# Designing a minibinder for a Panacea domain protein

The target is a bacterial antitoxin SocA-like Panacea domain-containing protein.

Target sequence: MLEKNLIRANEDIVTVSTIAKSMGWGAVSEQSFQRILYLVQVLYSFKHEGENIFSYYHFTVTTFGPYSDLIERSLVFLRSSLKLREEEGGLVLCSKKEIPLNQEKVEWLKTIMYMLGKYGEKRLFGFIVNDPSYENASQTNNIDGIDTSSPDSETLKVLKDFKIAFEQTLDDASAISDEKYIELYFEYVFSEIIK

Starting binder: SKREELLERMKIFFRKLSKVFEKYGLKPFDQLRIVAKVLPLYFNQLKKKGKSKYEIDEEIIEKIAEIIAKGLKEGKSIDEIIEEIKKVV

A model of the two together, with the target as the first chain:
């Protein structure tokens, strides 16, 4: 009897918790679930053509970063159904039971989370509030939400410009994967731009 | 490797420009937008001078930094600043 998008969010959140545990990250705060899934959605169309498979999240700007009501409802549901429990620093997965998951979603969640693991949960806020799509929505006081699923989002425009600049300077090198460009993007932002 | 060396040179380029950006309080991702558009122009100027991509040319970097600083002081848009750089390099 669960709503279709709530089922999807439950699966995503359990997957994030599973990956976080495997990385040794431990508990994940509620705000960090929001921030991780925001990045997962906003970056998806850089590598993938077609419809954004995370498009069911609708993020708005808050003082704590991006917020989706669907993610909050999922976190409440998963806590009340004893799939997640509170610990110091956030929520951890209680269940040892596997959940059937969309493999494409799992691979993209892993890709983004393994990259973020280098910098840790504490640095997510600084990255997110400076993210181009987030910043654009914040500046325009956009109550309609953040443009996170469009291939023409401000974040993807910056990332595409970065890739083009790199390709123009290293055009005699072997092909570099889109995942590698995202990795370089994170490295430059976390190392040079956000202190 | 050549790729790793080029990446290190790009980091030096970014760092030298960041001092200008800090002076003017530019938002982090606006800094990245400028650098991404300027980087090809810088390497094209190196090429015109007969230099390799692996060289650091402080004169070119300072010239670019002056144009960026002037444009930011005058309230020019990023696009306007890039067009000014294109005229000089």
């Amino acid at each position: 009897m669960l709503e279709k998008n709530l089922i999807r969010a439950n699966e995503d959140i359990v997957t994030v918790s599973t990956i976080a545990k495997s990385m040794g990250w431990g508990a994940v705060s509620e705000q960090s679930f929001q921030r991780i899934l925001y990045l997962v959605q906003v970056l998806y169309s850089f590598k993938h053509e077609g419809e954004n498979i995370f498009s069911y999240y609708h993020f708005t700007v808050t003082t704590f970063g991006p917020y989706s009501d669907l993610i909050e409802r999922s976190l409440v549901f998963l806590r009340s159904s004893l799939k997640l429990r509170e610990e110091e620093g956030g929520l951890v997965l209680c269940s040892k039971k596997e959940i059937p998951l969309n493999q494409e979603k799992v691979e993209w969640l892993k890709t983004i989370m393994y990259m973020l693991g280098k910098y840790g949960e504490k640095r997510l806020f600084g990255f997110i509030v400076n993210d181009p799509s987030y910043e654009n929505a914040s500046q325009t006081n956009n109550i309609d939400g953040i443009d996170t699923s469009s291939p023409d989002s401000e974040t993807l425009k910056v990332l595409k410009d970065f890739k083009i600049a790199f390709e123009q300077t290293l055009d005699d090198a072997s092909a570099i994967s889109d995942e590698k460009y995202i990795e370089l993007y994170f490295e430059y932002v976390f190392s040079e731009i956000i202190k | 490797s050549k790729r790793e060396e080029l990446l290190e040179r790009m980091k030096i380029f970014f760092r030298k420009l960041s001092k200008v950006f800090e002076k003017y309080g530019l938002k982090p991702f606006d800094q990245l937008r400028i650098v991404a558009k300027v980087l090809p122009l810088y390497f094209n100027q190196l090429k015109k001078k007969g230099k390799s991509k692996y060289e650091i040319d402080e004169e070119i970097i300072e010239k670019i930094a002056e144009i960026i600083a002037k444009g930011l002081k005058e309230g020019k848009s990023i696009d306007e600043i890039i067009e000014e750089i294109k005229k000089v390099v």

All structures and binding outcomes here are computed predictions, not measurements.

## The hydrophobic centre and the start of helix 2

The M10I, V35T, L39M variant of the binder is predicted to gain a great deal of affinity over the start, and becomes the running best. On helix 1, I10 keeps methionine's contact with target F166 and adds T169. On helix 2, neither V35 nor L39 has a steady partner, whereas T35 meets target F162 and hydrogen-bonds to Y188, and M39 reaches target A165 and F166. Better filling around these aromatic rings probably helps, though no single replacement can take the credit.

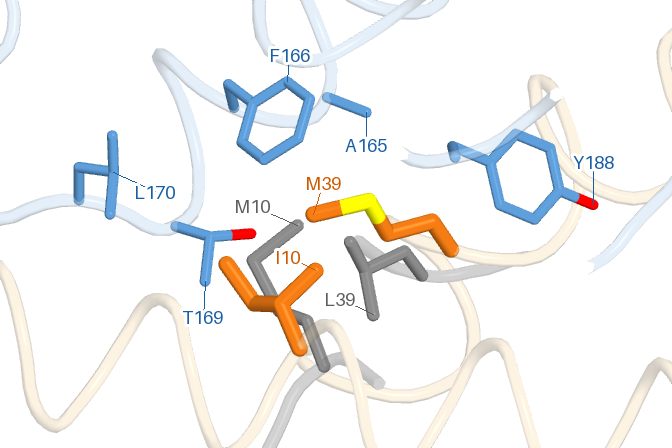
M10I and L39M near target A165, F166 and T169, with old side chains gray, new ones orange and target residues blue. In every panel, a dashed line is a polar contact in that particular model; the description keeps to bonds found in a majority of the models.

Variant L32V, modelled against the target, shows a gain in affinity and is carried forward. Leucine touches target P132, Y188 and I193; valine trades P132 for Y185. The shorter side chain may fit more comfortably among the tyrosines.

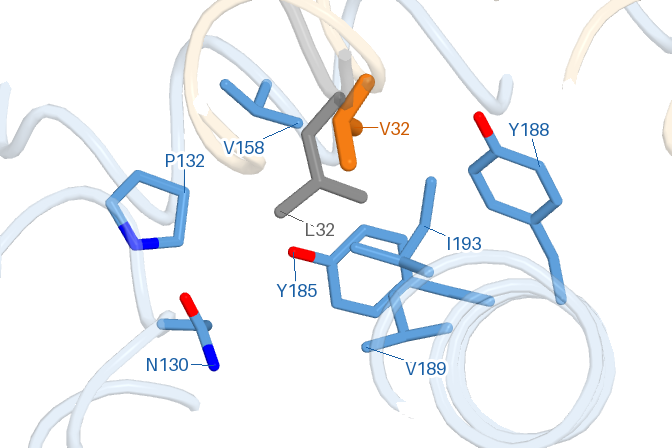
L32V among target P132, Y185, Y188 and I193.

With K27P, P28L and P40I, the design is expected to fall far behind the running best. P27 newly touches target E135, L28 extends proline's reach to target P132, Y185 and V189, and I40 stays against target A165 and Q168. However, binder R33 loses its salt bridge to target E154, and binder V32 leaves target I193. Moving prolines may reshape helix 2, outweighing the added contacts.

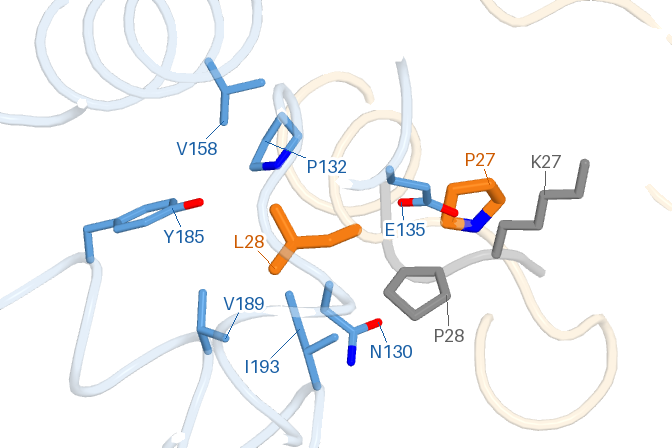
K27P and P28L near target N130, P132, E135 and I193.

## The rim around target T169 and L170

The K53Y variant keeps about the same predicted affinity, so K53 stays. Tyrosine in this binder loop preserves the hydrogen bond to the target's T169 backbone but gives up the salt bridge to D171. That charge pair seems to add little, as is common where water competes.

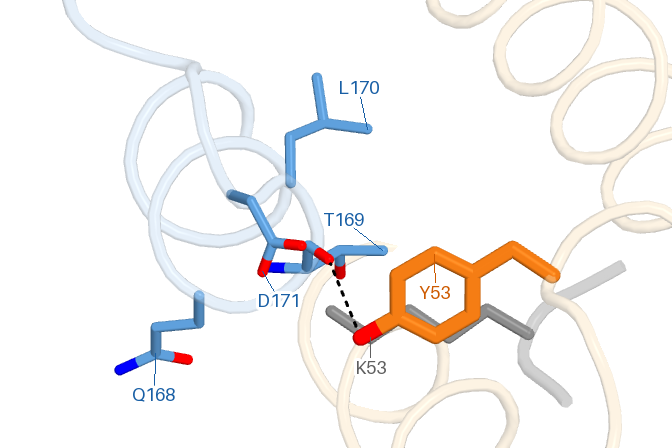
K53Y beside target T169 and D171.

Variant L7A shows a computed loss in affinity and is dropped. Leucine on helix 1 rests against target F166 and L170, while alanine reaches neither. The likely cost is leaving this nonpolar patch uncovered.

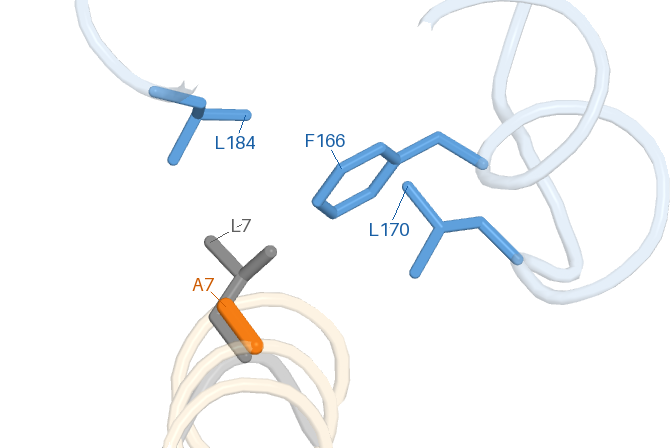
L7A opposite target F166 and L170.

The F43S design should also come out behind the running best, according to the model. Phenylalanine on helix 2 lies against target T169, which serine only grazes. Binder Y54 picks up contact with that threonine as M39 loses it, but apparently cannot substitute for the missing ring.

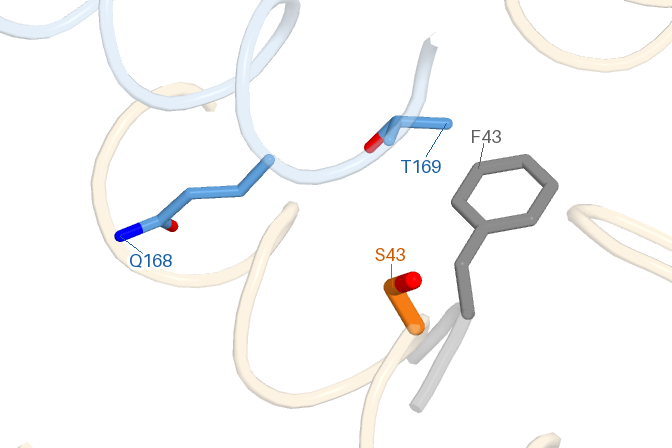
F43S next to target Q168 and T169.

## Helix 2 along target V158 to F166

The R15K, F21L, A36R variant is predicted to lose much of its affinity and is set aside. Beforehand, binder R15 touches target E192, binder F21 has no steady partner, and binder A36 sits against target D161 and F162. The variant cannot be placed reliably, so its contacts are unknown. Arginine may be too large for alanine's space, or losing F21 may disturb the binder's fold.

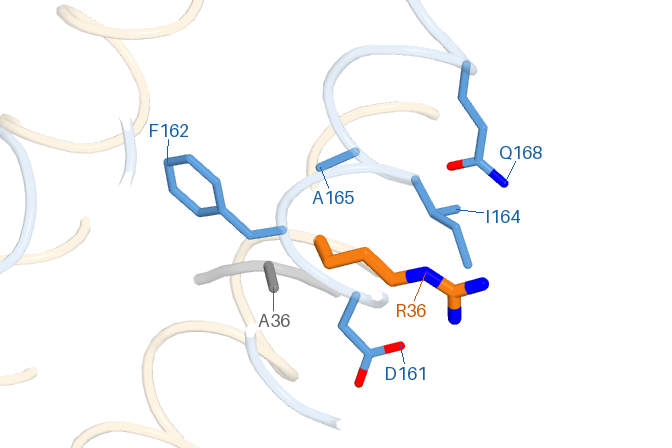
A36R near target D161, F162 and A165.

Variant I10Y, R33N, M39L shows a large loss in modelled affinity and is not kept. The replacements alter both I10 and M39, which cover target F166, and remove the charge that pairs R33 with target E154. Again the binding geometry is uncertain, so blame cannot be assigned.

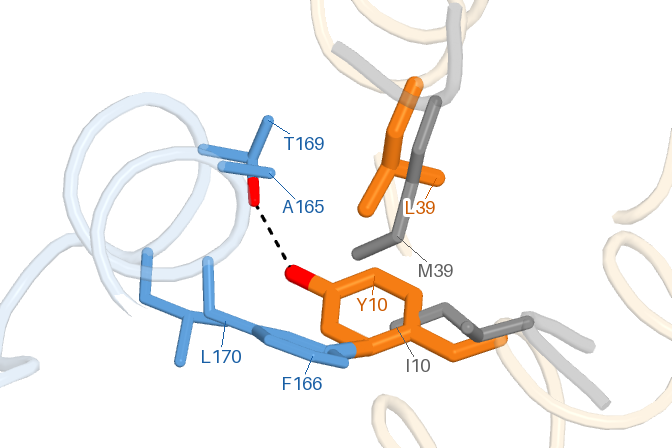
I10Y and M39L around target A165, F166 and T169.

With A36N alone, the design is expected to come out ahead, and it becomes the running best. Asparagine retains alanine's contacts with target D161 and F162 and adds a hydrogen bond to the target's V158 backbone. This compact amide seems to repay several losses elsewhere, including the salt bridge from binder K37 to target D161.

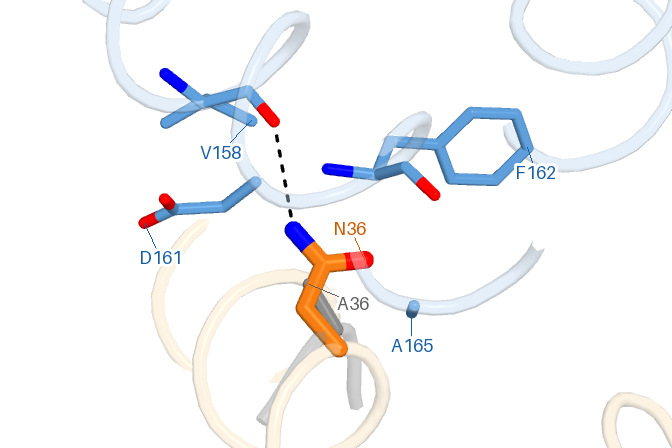
A36N beside target V158, D161 and F162.

The I10G, F29Y, R33M variant loses heavily in predicted affinity and is discarded. No trustworthy complex emerges, so explanations rest on the old contacts. Glycine removes the side chain covering target F166 and can weaken a helix. Tyrosine adds a hydroxyl where binder F29 nestles among target N130, D131, P132, Y185 and V189, and methionine cannot form a salt bridge with target E154.

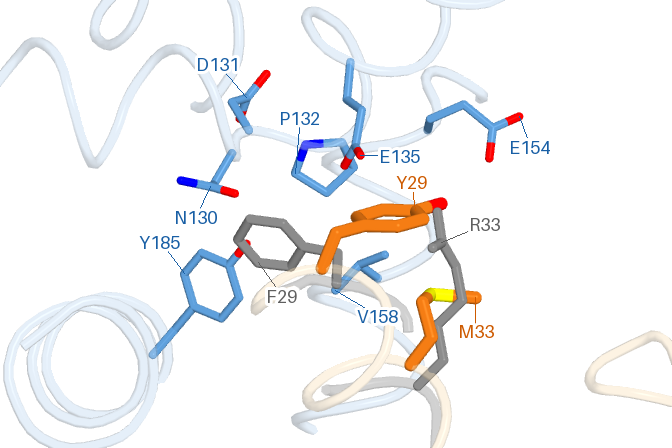
F29Y and R33M near target P132, E154, V158 and Y185.

## Helix 1 and the surrounding surface

Variant R3L, L6Q, Y54K shows essentially no change in computed affinity, and the running best stands. L3 exchanges arginine's salt bridge to target D172 for contact with L170, still touching I176. Q6 stays against target L170 and adds hydrogen bonds to D171, while binder position 54 has no steady partner before or after. This edge appears tolerant, although gains and losses could be cancelling.

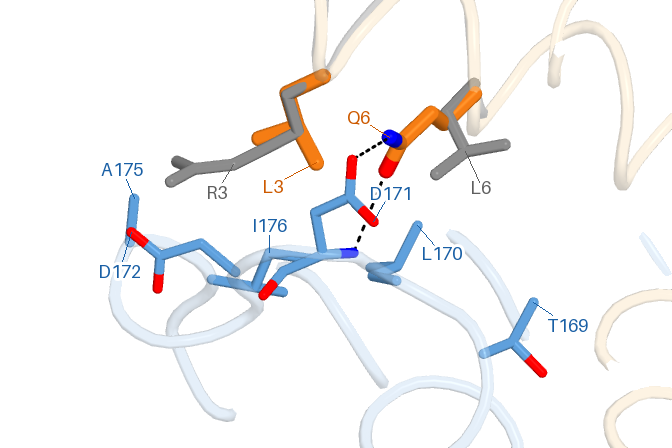
R3L and L6Q along target L170, D171, D172 and I176.

The model places I10Y, S18Y, F29V far behind the running best. Y10 reaches target F162 and Y188 as well as F166, but binder F14 loses its contacts with target F162 and F166, suggesting that the rings compete for space. Y18 forfeits serine's hydrogen bond to the target's E192 backbone. V29 touches only target P132 and E135, leaving much of phenylalanine's site vacant.

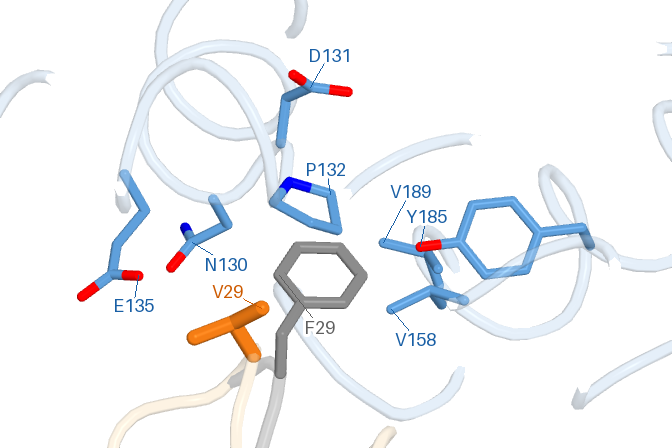
F29V near target N130, P132, E135, Y185 and V189.

The R15K variant keeps its predicted affinity, and R15 is retained. Either side chain lies against target E192 and forms a salt bridge with it, so both positive residues seem to serve. This suggests that F21L or A36R drove the earlier loss in the design containing R15K.

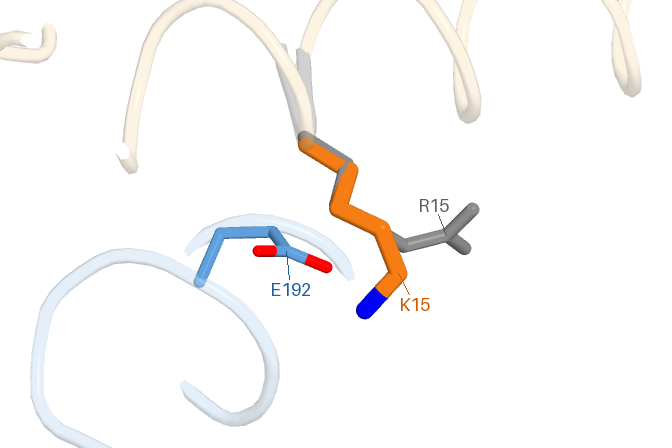
R15K facing target E192.

Variant I10F, K11M, R15M shows a predicted loss in affinity and is not adopted. F10 adds target L170 to isoleucine's contacts, and M11 spreads across target L184, E187 and Y188. Yet the methionines cannot make the salt bridges from K11 to target E187 and from R15 to target E192. Extra nonpolar contact may not compensate for these, or the ring at position 10 may fit poorly.

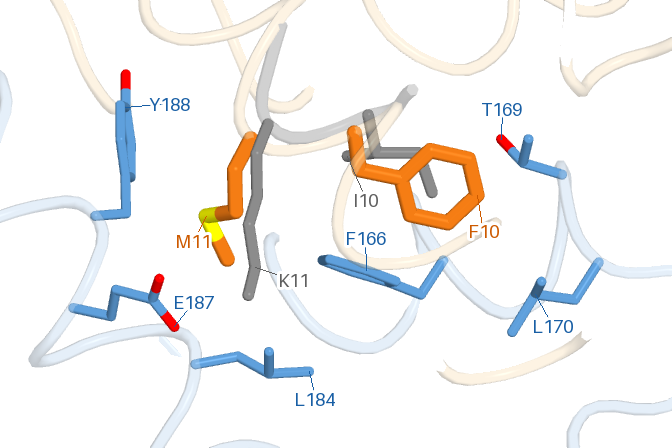
I10F and K11M near target F166, L170, E187 and Y188.

The D79E design is expected to come out level with the running best, which remains unchanged. This helix 4 position makes no steady target contact with either residue, and the charge is conserved.

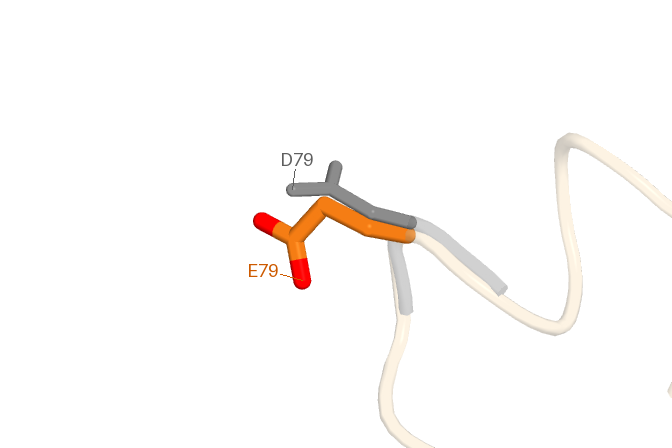
D79E, with no target residue close enough to draw.

The S18K, N36L, F43Y variant suffers a large predicted loss in affinity and is left behind. The binder adopts a different pose. Position 18 moves from target E192 to T169 and D171, while position 43 moves from target T169 to E192. L36 lies among target F162, F166, L184 and Y188, without asparagine's bond to the V158 backbone. Losing the backbone hydrogen bonds of S18 and N36 may help unseat the original arrangement.

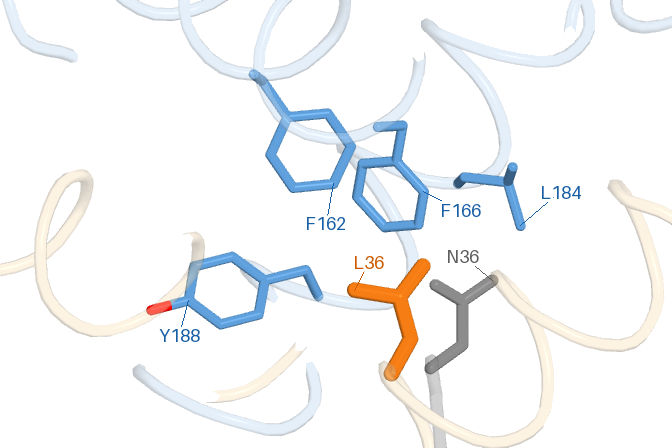
N36L near target F162, F166, L184 and Y188, with the old binder laid onto the new pose.

## What the target wants from a binder

The best design overall carries M10I, L32V, V35T, A36N and L39M. It is predicted to bind far more strongly than the start, with a confidently modelled interface.

Final binder: SKREELLERIKIFFRKLSKVFEKYGLKPFDQVRITNKVMPLYFNQLKKKGKSKYEIDEEIIEKIAEIIAKGLKEGKSIDEIIEEIKKVV

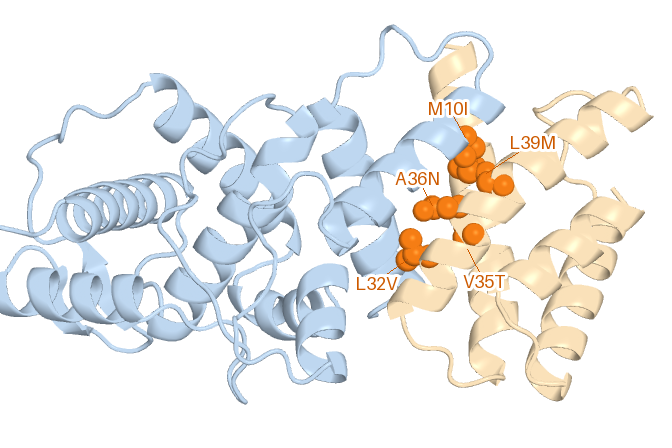
The final complex, with the target pale blue, the binder pale orange and side chains that differ from the start as orange spheres.

The predictions favor close nonpolar cover of target F162, F166 and Y188, supplied by binder L7, I10, F14, V32 and M39. On either side, the favored designs keep large hydrophobic residues: F29 near target P132 and Y185, and F43 against target T169. Single replacements support leucine over alanine at binder position 7, valine over leucine at 32, and phenylalanine over serine at 43.

Compact polar side chains appear useful where they find a partner: binder N36 with the target's V158 backbone and, less directly tested, T35 with target Y188 and S18 with the target's E192 backbone. The favored designs also keep positive residues at binder positions 11, 15 and 33, opposite target E187, E192 and E154. Binder positions 3, 6, 53, 54 and 79 look more forgiving.

The predictions discourage trimming L7 or F43. More tentatively, because these replacements come only in combinations, they argue against aromatics or glycine at binder position 10, arginine or leucine at 36, replacing F29, and moving the prolines of helix 2. Added contacts seem to help only when the surrounding fit is preserved.